# Designing a nanobody against dihydrodipicolinate reductase

The target is dihydrodipicolinate reductase from Roseobacteraceae, possibly a single domain of it.

Target sequence: MSNRVAVTIAAAAALLVPQVAQAELKRIEDKSEFMQMVQGKTLSRPLVRLTVTADGRITGRGVTWDVTGSWDWKNGFFCRDLNWGGDDLGYNCQAVLANGSEMRFIADQGAGQSADFRLR

Starting nanobody, numbered sequentially along the chain: QVQLQESGGGLVQAGGSLRLSCAVSGSDFSKFGFDWYRQAPGKQRELVASLKNSGRTIYADSVKGRFTITRDNAKNTVYLQMNSLKPEDTAVYYCHALRVRDLFLGDIYDYWGQGTQVTVSS

The two are predicted to dock like this:
């Protein structure tokens, strides 16, 4: 009875995916800080361009249809209603993270799905 | 999950008509809006017509009054009726299905067909 332990040396290249060159995102809890970041800017991603203004409006386009909406800042969250070409897309309060060029919205007060926009 | 297949393209003389069809499979047809896009050689793909599931429509200025987008929910098919065709309408025409649940969360689901060639001779 003889046992030999076969040592398989897998030359696994370190497959640590290089951290995408994504500047660190900071949680934005203040309404005024949020507005300072978005004032005069377009929130952009493929198929979507949105503008958020200090008067509590959201305007823009999704694909081929106009976006309108309203927002307010409640308890550290961006809370908004959206209409898209006549369709009510509903109400959601979202956590906001940002750096100088990108903004991340996380649904359901930070517990939900997220999406990233460029600030242009 | 959703598949789109265009048909009805071909060669037609200027002033003629064609009807493009887009057969849709693999999901709830009624929850999508639909678009027709076109791409001529050397040009960017451009919107031709858009139809929301609510029945609202948009048309490119270049086709307004000549083209009509419709849908048949019983046949899971989208149509583009093209009348008074011009040589500048020559392009590959693409069907596009779209469902948007939230624009801030990226809940945008879209699917493209393979395209059908329309050639309008003078």
């Amino acid at each position: 009875m003889s046992n030999r332990v076969a040592v398989t040396i897998a030359a696994a290249a370190a497959l640590l995916v290089p951290q995408v060159a994504q500047a660190e995102l900071k949680r934005i809890e203040d309404k005024s800080e949020f507005m300072q970041m978005v004032q005069g800017k377009t929130l952009s991603r493929p198929l979507v361009r949105l503008t958020v203004t200090a008067d509590g409006r959201i305007t823009g386009r999704g694909v081929t249809w106009d976006v309108t909406g309203s927002w307010d800042w409640k308890n550290g969250f961006f809370c908004r209603d959206l209409n898209w070409g006549g369709d009510d897309l509903g109400y959601n309060c979202q956590a906001v993270l940002a750096n100088g060029s990108e903004m991340r919205f996380i649904a359901d007060q930070g517990a939900g799905q997220s999406a990233d926009f460029r600030l242009r | 999950q959703v598949q789109l297949q265009e048909s009805g393209g071909g060669l037609v003389q200027a002033g003629g008509s064609l009807r493009l069809s887009c057969a849709v499979s693999g999901s709830d047809f009624s929850k999508f809006g639909f678009d027709w896009y076109r791409q001529a050689p050397g040009k960017q793909r451009e919107l031709v017509a858009s139809l929301k599931n609510s029945g609202r429509t948009i048309y490119a200025d270049s086709v307004k009054g000549r083209f009509t987008i419709t849908r048949d929910n019983a046949k899971n098919t989208v149509y583009l009726q093209m009348n008074s065709l011009k040589p500048e309408d020559t392009a590959v025409y693409y069907c596009h299905a779209l469902r948007v649940r939230d624009l801030f969360l990226g809940d945008i689901y879209d699917y493209w067909g393979q395209g059908t060639q329309v050639t309008v001779s003078s």

All structures and binding outcomes described here are computer predictions, and none has been measured.

Variant 1. The swap is N to R at position 53, in the binder's CDR2, and predicted binding is about the same as for the starting design. N53 only grazes target D87, whereas arginine forms a salt bridge with it. However, binder K52, which already pairs with D87, loses its packing on target W84 and its hydrogen bond to that residue's backbone. The gain and losses may cancel. The starting design remains the current lead.

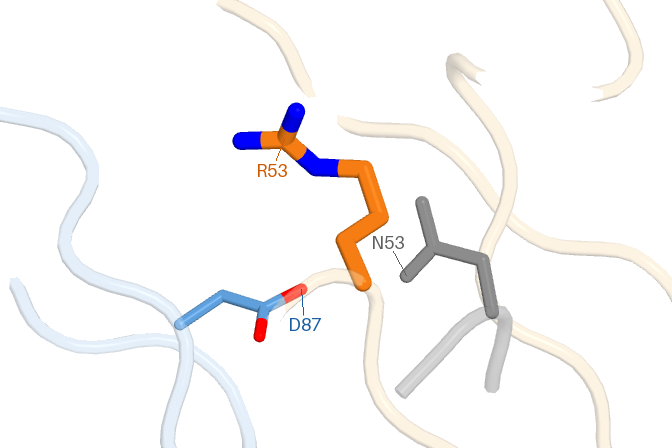
N to R at position 53 near target D87, with the old side chain in gray, the new one in orange and target residues in blue. Each close-up shows one of several predicted models, with close polar atoms joined by dashes; the description keeps to bonds found in a majority of the models.

Variant 2. With L to F at position 103, in CDR3, the modelled interaction is essentially unchanged. Leucine lies against a hydrophobic patch of target V48, V67, W84 and L89. Phenylalanine keeps these contacts, reaches target G62 and L82, and makes a backbone hydrogen bond to target R45, but binder F104 slips off target I58. The patch seems to accept a larger group without rewarding it, and leucine stays.

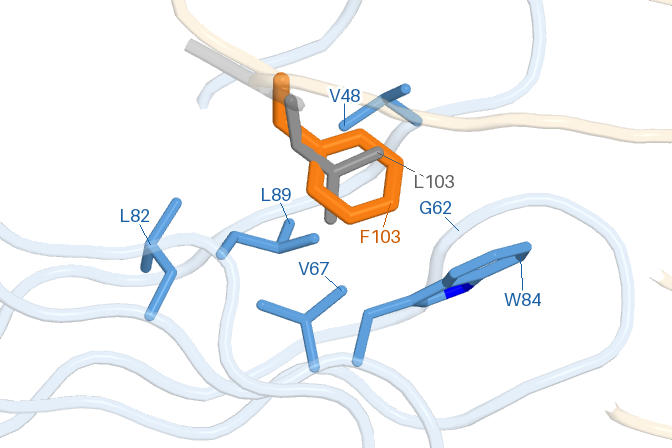
L to F at position 103, with target V48, G62, V67, L82, W84 and L89.

Variant 3. Swapping V to Y at position 100, in CDR3, gives a design that is expected to be a weaker binder. Valine rests on the ring of target W84. Tyrosine may be too bulky there, but the variant has no reliably predicted pose, so its contacts cannot settle the cause. Valine is retained.

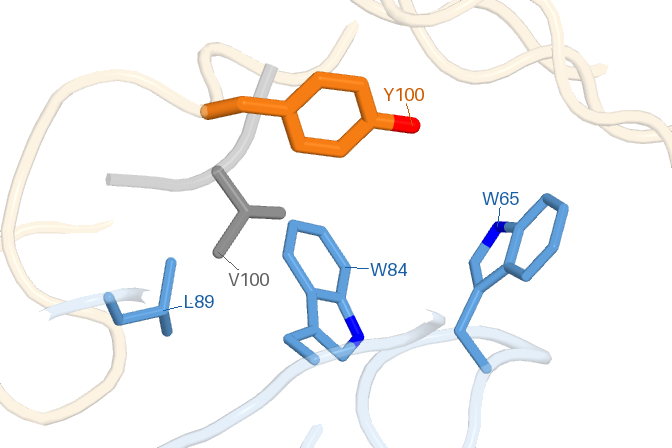
V to Y at position 100, with target W65, W84 and L89.

Variant 4. Two CDR3 swaps come together, L to S at position 105 and G to S at position 106, and the variant is predicted to bind more tightly. L105 packs only on target A107. S105 keeps that contact, adds target F105, hydrogen bonds to target Q94, and pairs its backbone with that of target S114. Where G106 hardly meets the target, S106 packs on Q113 and makes a backbone hydrogen bond to R45, as binder L103 now also does. Small polar residues plausibly let the loop settle along the target's strands, though the two swaps cannot be credited separately. This variant becomes the current lead.

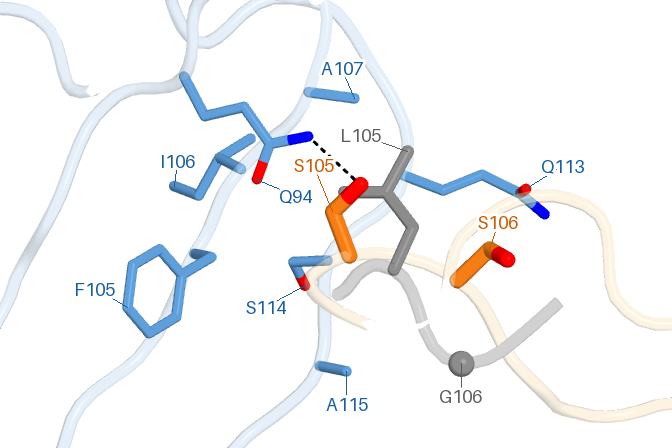
L to S at position 105 and G to S at position 106, with target Q94, F105, A107, Q113, S114 and A115.

Variant 5. After D to P at position 107, in CDR3, the modelled interaction gets stronger. Aspartate merely brushes target R45, and proline is similarly peripheral to R45, Q113 and S114, so its own contacts explain little. Next door, binder S106 gains a hydrogen bond to target Q113. Proline restricts the backbone and may hold the loop in a suitable shape. The swap is carried forward.

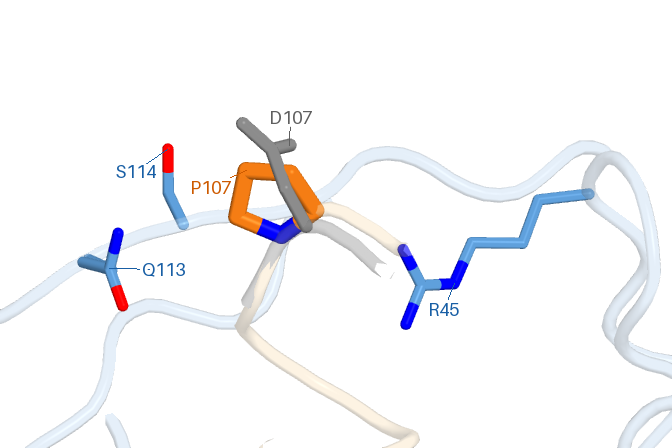
D to P at position 107, with target R45, Q113 and S114.

Variant 6. The swap is L to P at position 103, and predicted binding is stronger. Proline keeps leucine's packing on target V48, V67, W84 and L89, along with the backbone hydrogen bond to R45. Binder F104 gains contact with target L43, while a few contacts elsewhere lapse, including the hydrogen bond from binder D102 to target Q94. Since leucine, phenylalanine and proline all cover this patch, proline's advantage may lie in stiffening the loop. It joins the current lead.

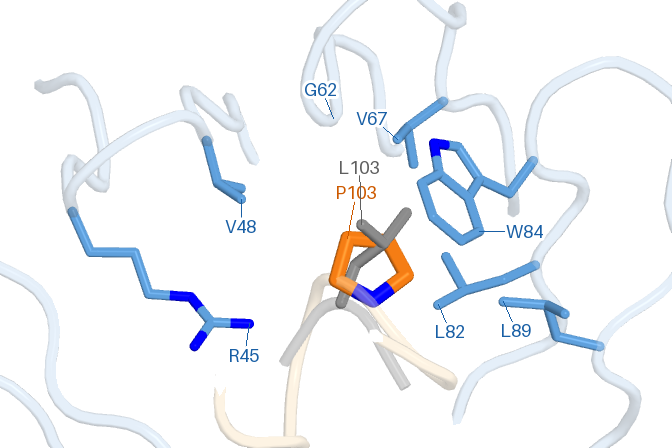
L to P at position 103, with target R45, V48, G62, V67, L82, W84 and L89.

Variant 7. N to R at position 53 is now tried on the current lead, and the variant is less likely to bind, by the model. N53 has no lasting contact, and this time arginine only skims target D87. Binder K52 again loses its hydrogen bond to the backbone of target W84, and binder L47 and S50 lose hold of target T64. Despite new contacts from binder D35 and S54, arginine seems to unsettle CDR2, now without a salt bridge to compensate. Asparagine stays.

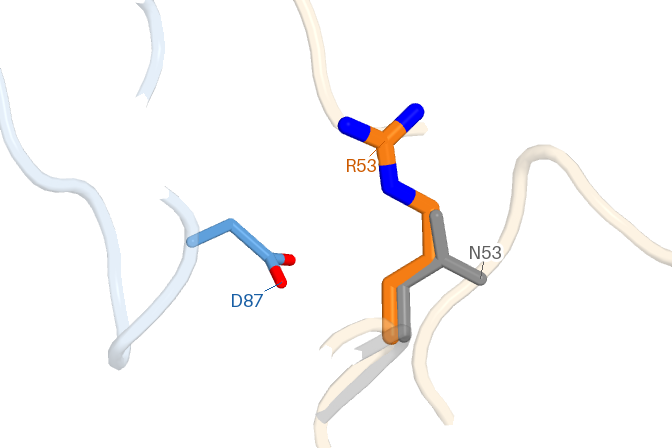
N to R at position 53 near target D87, with the old binder overlaid on the new pose.

Variant 8. Changing S to R at position 105 yields a variant predicted to bind more weakly. Arginine preserves the packing on target A107 and the backbone pairing with S114, but gives up serine's hydrogen bond to Q94. It forms a salt bridge with target D108 while bringing its positive charge close to target R80. That repulsion may outweigh the new bridge, and binder P103 also loses contact with target W84. The swap is dropped.

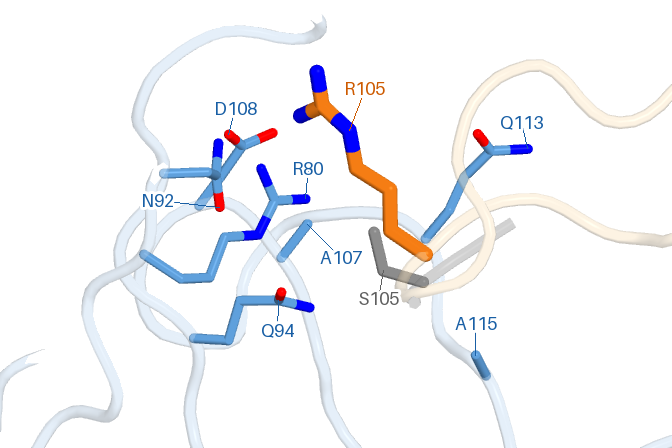
S to R at position 105, with target R80, N92, Q94, A107, D108, Q113 and A115.

Variant 9. This variant combines K to E at position 52, in CDR2, with S to D at position 106, and predicted binding is much weaker. Lysine packs on target W65, W84, G85 and D87, hydrogen bonds to the W84 backbone and forms a salt bridge with D87. Glutamate keeps only the packing on W65 and G85. D106 retains serine's backbone bond to target R45 but loses the hydrogen bond to Q113. Reversing the charge near D87 is a plausible cause, although either swap could contribute. Neither is kept.

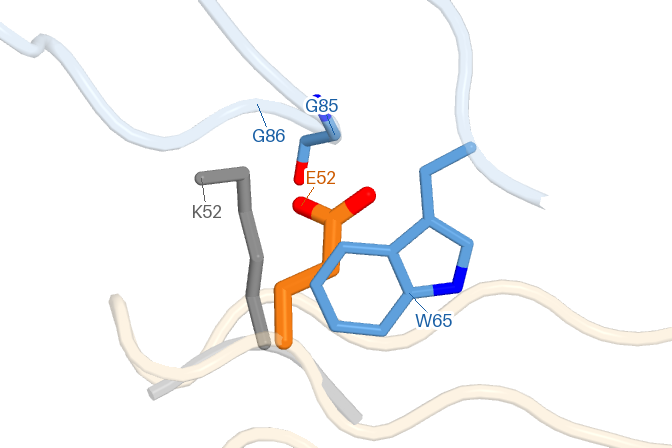
K to E at position 52, with target W65, G85 and G86 and the old binder overlaid on the new pose.

Variant 10. With G to I at position 33, in CDR1, and L to A at position 98, in CDR3, the design is more likely to bind, by the model. Glycine makes no steady contact, while isoleucine packs on target V63, W65 and W84. Alanine still touches V63, as leucine does. The branched side chain suits this nonpolar surface, and the smaller residue at 98 may leave it room, but neither swap is tested alone. Both enter the current lead.

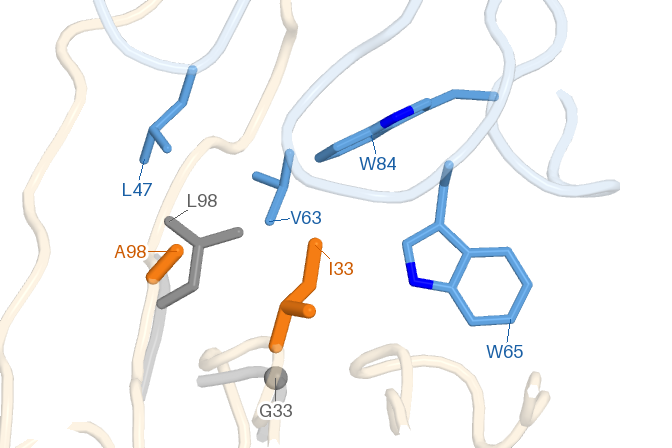
G to I at position 33 and L to A at position 98, with target L47, V63, W65 and W84.

Variant 11. The swap is K to F at position 52, and the modelled interaction gets far weaker. Like glutamate, phenylalanine packs on target W65 and G85 but loses both the salt bridge to D87 and the hydrogen bond to the W84 backbone. Binder contacts with target V63 and T64 also lapse, and new backbone bonds from binder N53 and S54 to D87 do not appear to compensate. This single swap suggests that the site needs lysine's charged tip as well as its packing. Lysine remains.

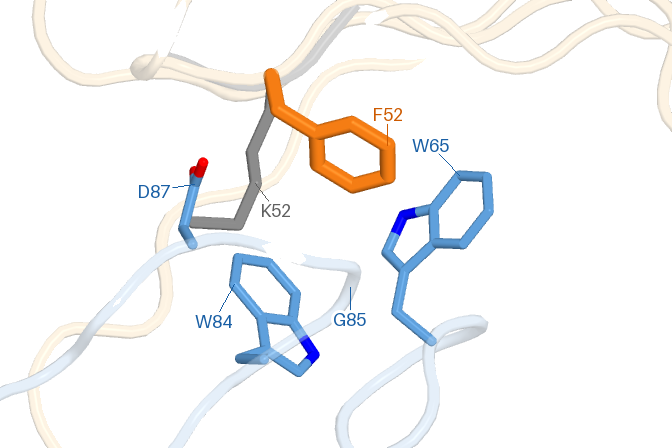
K to F at position 52, with target W65, W84, G85 and D87.

Variant 12. S to T at position 50, in CDR2, leaves predicted binding about level. Both residues hydrogen bond to target T64 and W65 and pack on W65, and threonine adds packing on T64. Meanwhile, binder K52 and R56 lose their hydrogen bonds to the target backbone at W84 and G85, respectively, perhaps offsetting the gain. The current lead keeps serine.

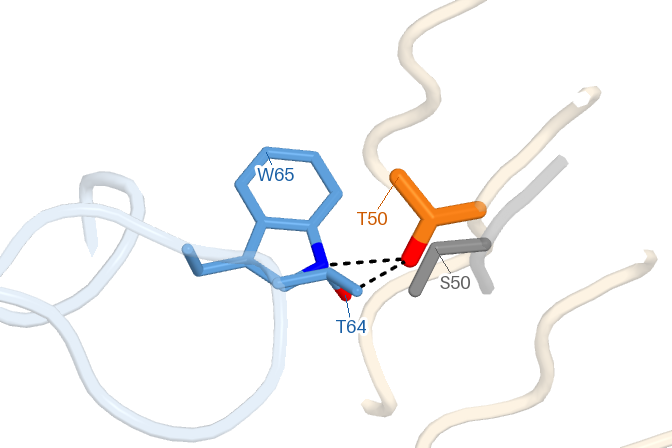
S to T at position 50, with target T64 and W65.

Variant 13. The swaps are T to V at position 57, in CDR2, and S to H at position 105, and the variant is expected to bind about as well as the current lead. Either residue at 57 scarcely touches target W65. Histidine maintains serine's contacts with target A107 and S114 and adds a hydrogen bond to R80, while a little packing is lost elsewhere. Histidine is usually uncharged, so its tolerance suggests that arginine's trouble here comes more from charge than from size. Neither swap is adopted.

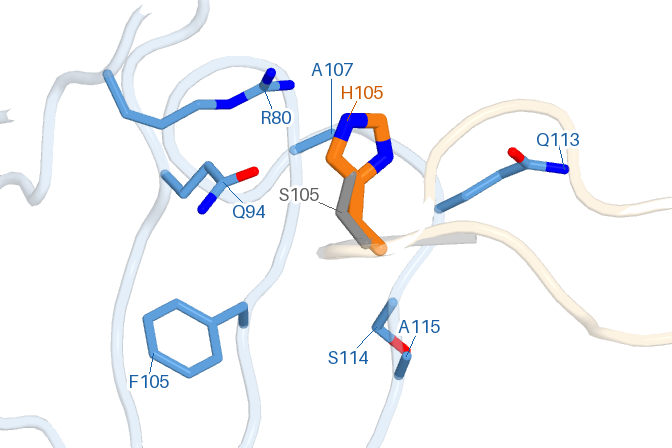
S to H at position 105, with target R80, Q94, F105, A107, Q113, S114 and A115.

Variant 14. Pairing S to L at position 106 with D to E at position 110, both in CDR3, gives what is expected to be a much weaker binder. Leucine packs on target S114 and bonds to Q113 through its backbone, but lacks serine's hydroxyl and loses the backbone bond to R45. Glutamate packs on target L47 just as aspartate does. Binder P103 loses target V48, and binder F104 loses target L43 and I58. The bulkier residue at 106 may shift the loop, though a role for E110 cannot be excluded. Both swaps are discarded.

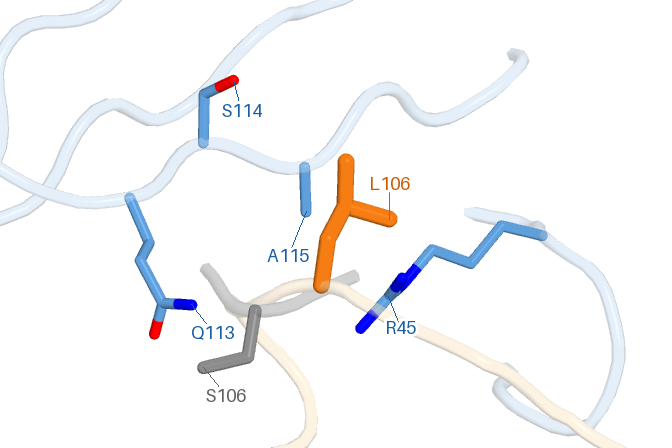
S to L at position 106, with target R45, Q113, S114 and A115.

Variant 15. Two CDR2 swaps, L to V at position 51 and I to V at position 58, make no clear difference to predicted binding. Position 51 stays at the fringe of target W65. V58 keeps isoleucine's packing on W65 but no longer reaches target T64, a contact that seems dispensable. The current lead stands.

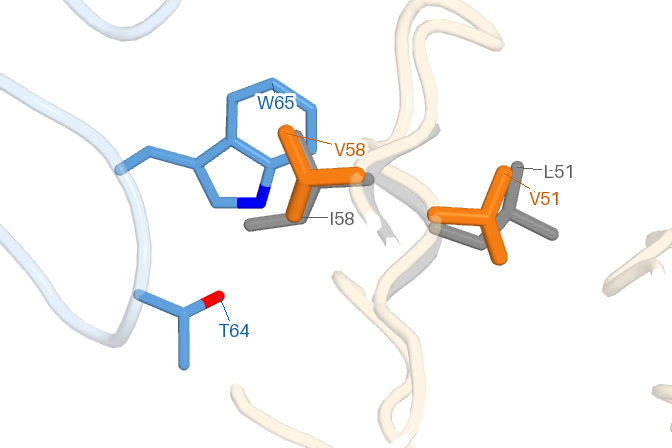
L to V at position 51 and I to V at position 58, with target T64 and W65.

The best design overall is variant 10, which carries I33, A98, P103, S105, S106 and P107. It is predicted to bind far more tightly than the starting design, and its interface is modelled with confidence.

Final sequence: QVQLQESGGGLVQAGGSLRLSCAVSGSDFSKFIFDWYRQAPGKQRELVASLKNSGRTIYADSVKGRFTITRDNAKNTVYLQMNSLKPEDTAVYYCHAARVRDPFSSPIYDYWGQGTQVTVSS

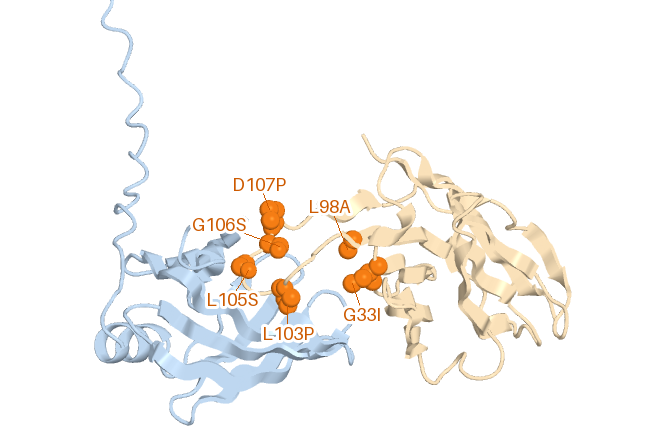
The final complex, with the target in pale blue, the binder in pale orange and side chains that differ from the start as orange spheres.

Against this target, the predictions favor a nonpolar CDR3 tip in a restrained loop. Binder F104, which is never varied, sits among target L43, L50, I58, F78, L82, F105 and F117. Beside it, proline at 103 covers target V48, V67, W84 and L89, and binder D102 pairs with target R80. Serines at binder 105 and 106, followed by proline at 107, suit the hydrogen bonding to target R45, Q113 and S114.

Around target V63, W65 and W84, the predictions favor modest nonpolar side chains: isoleucine at binder 33 together with alanine at 98, and valine at 100. In CDR2, they favor lysine at 52, reaching target D87 and the W84 backbone, and a small hydroxyl side chain at 50 for target T64 and W65. They disfavor replacing K52 with an acidic or aromatic residue, arginine at 53 or 105, and tyrosine at 100. Aspartate and leucine at 106 are also suspect, although each is seen only alongside another swap.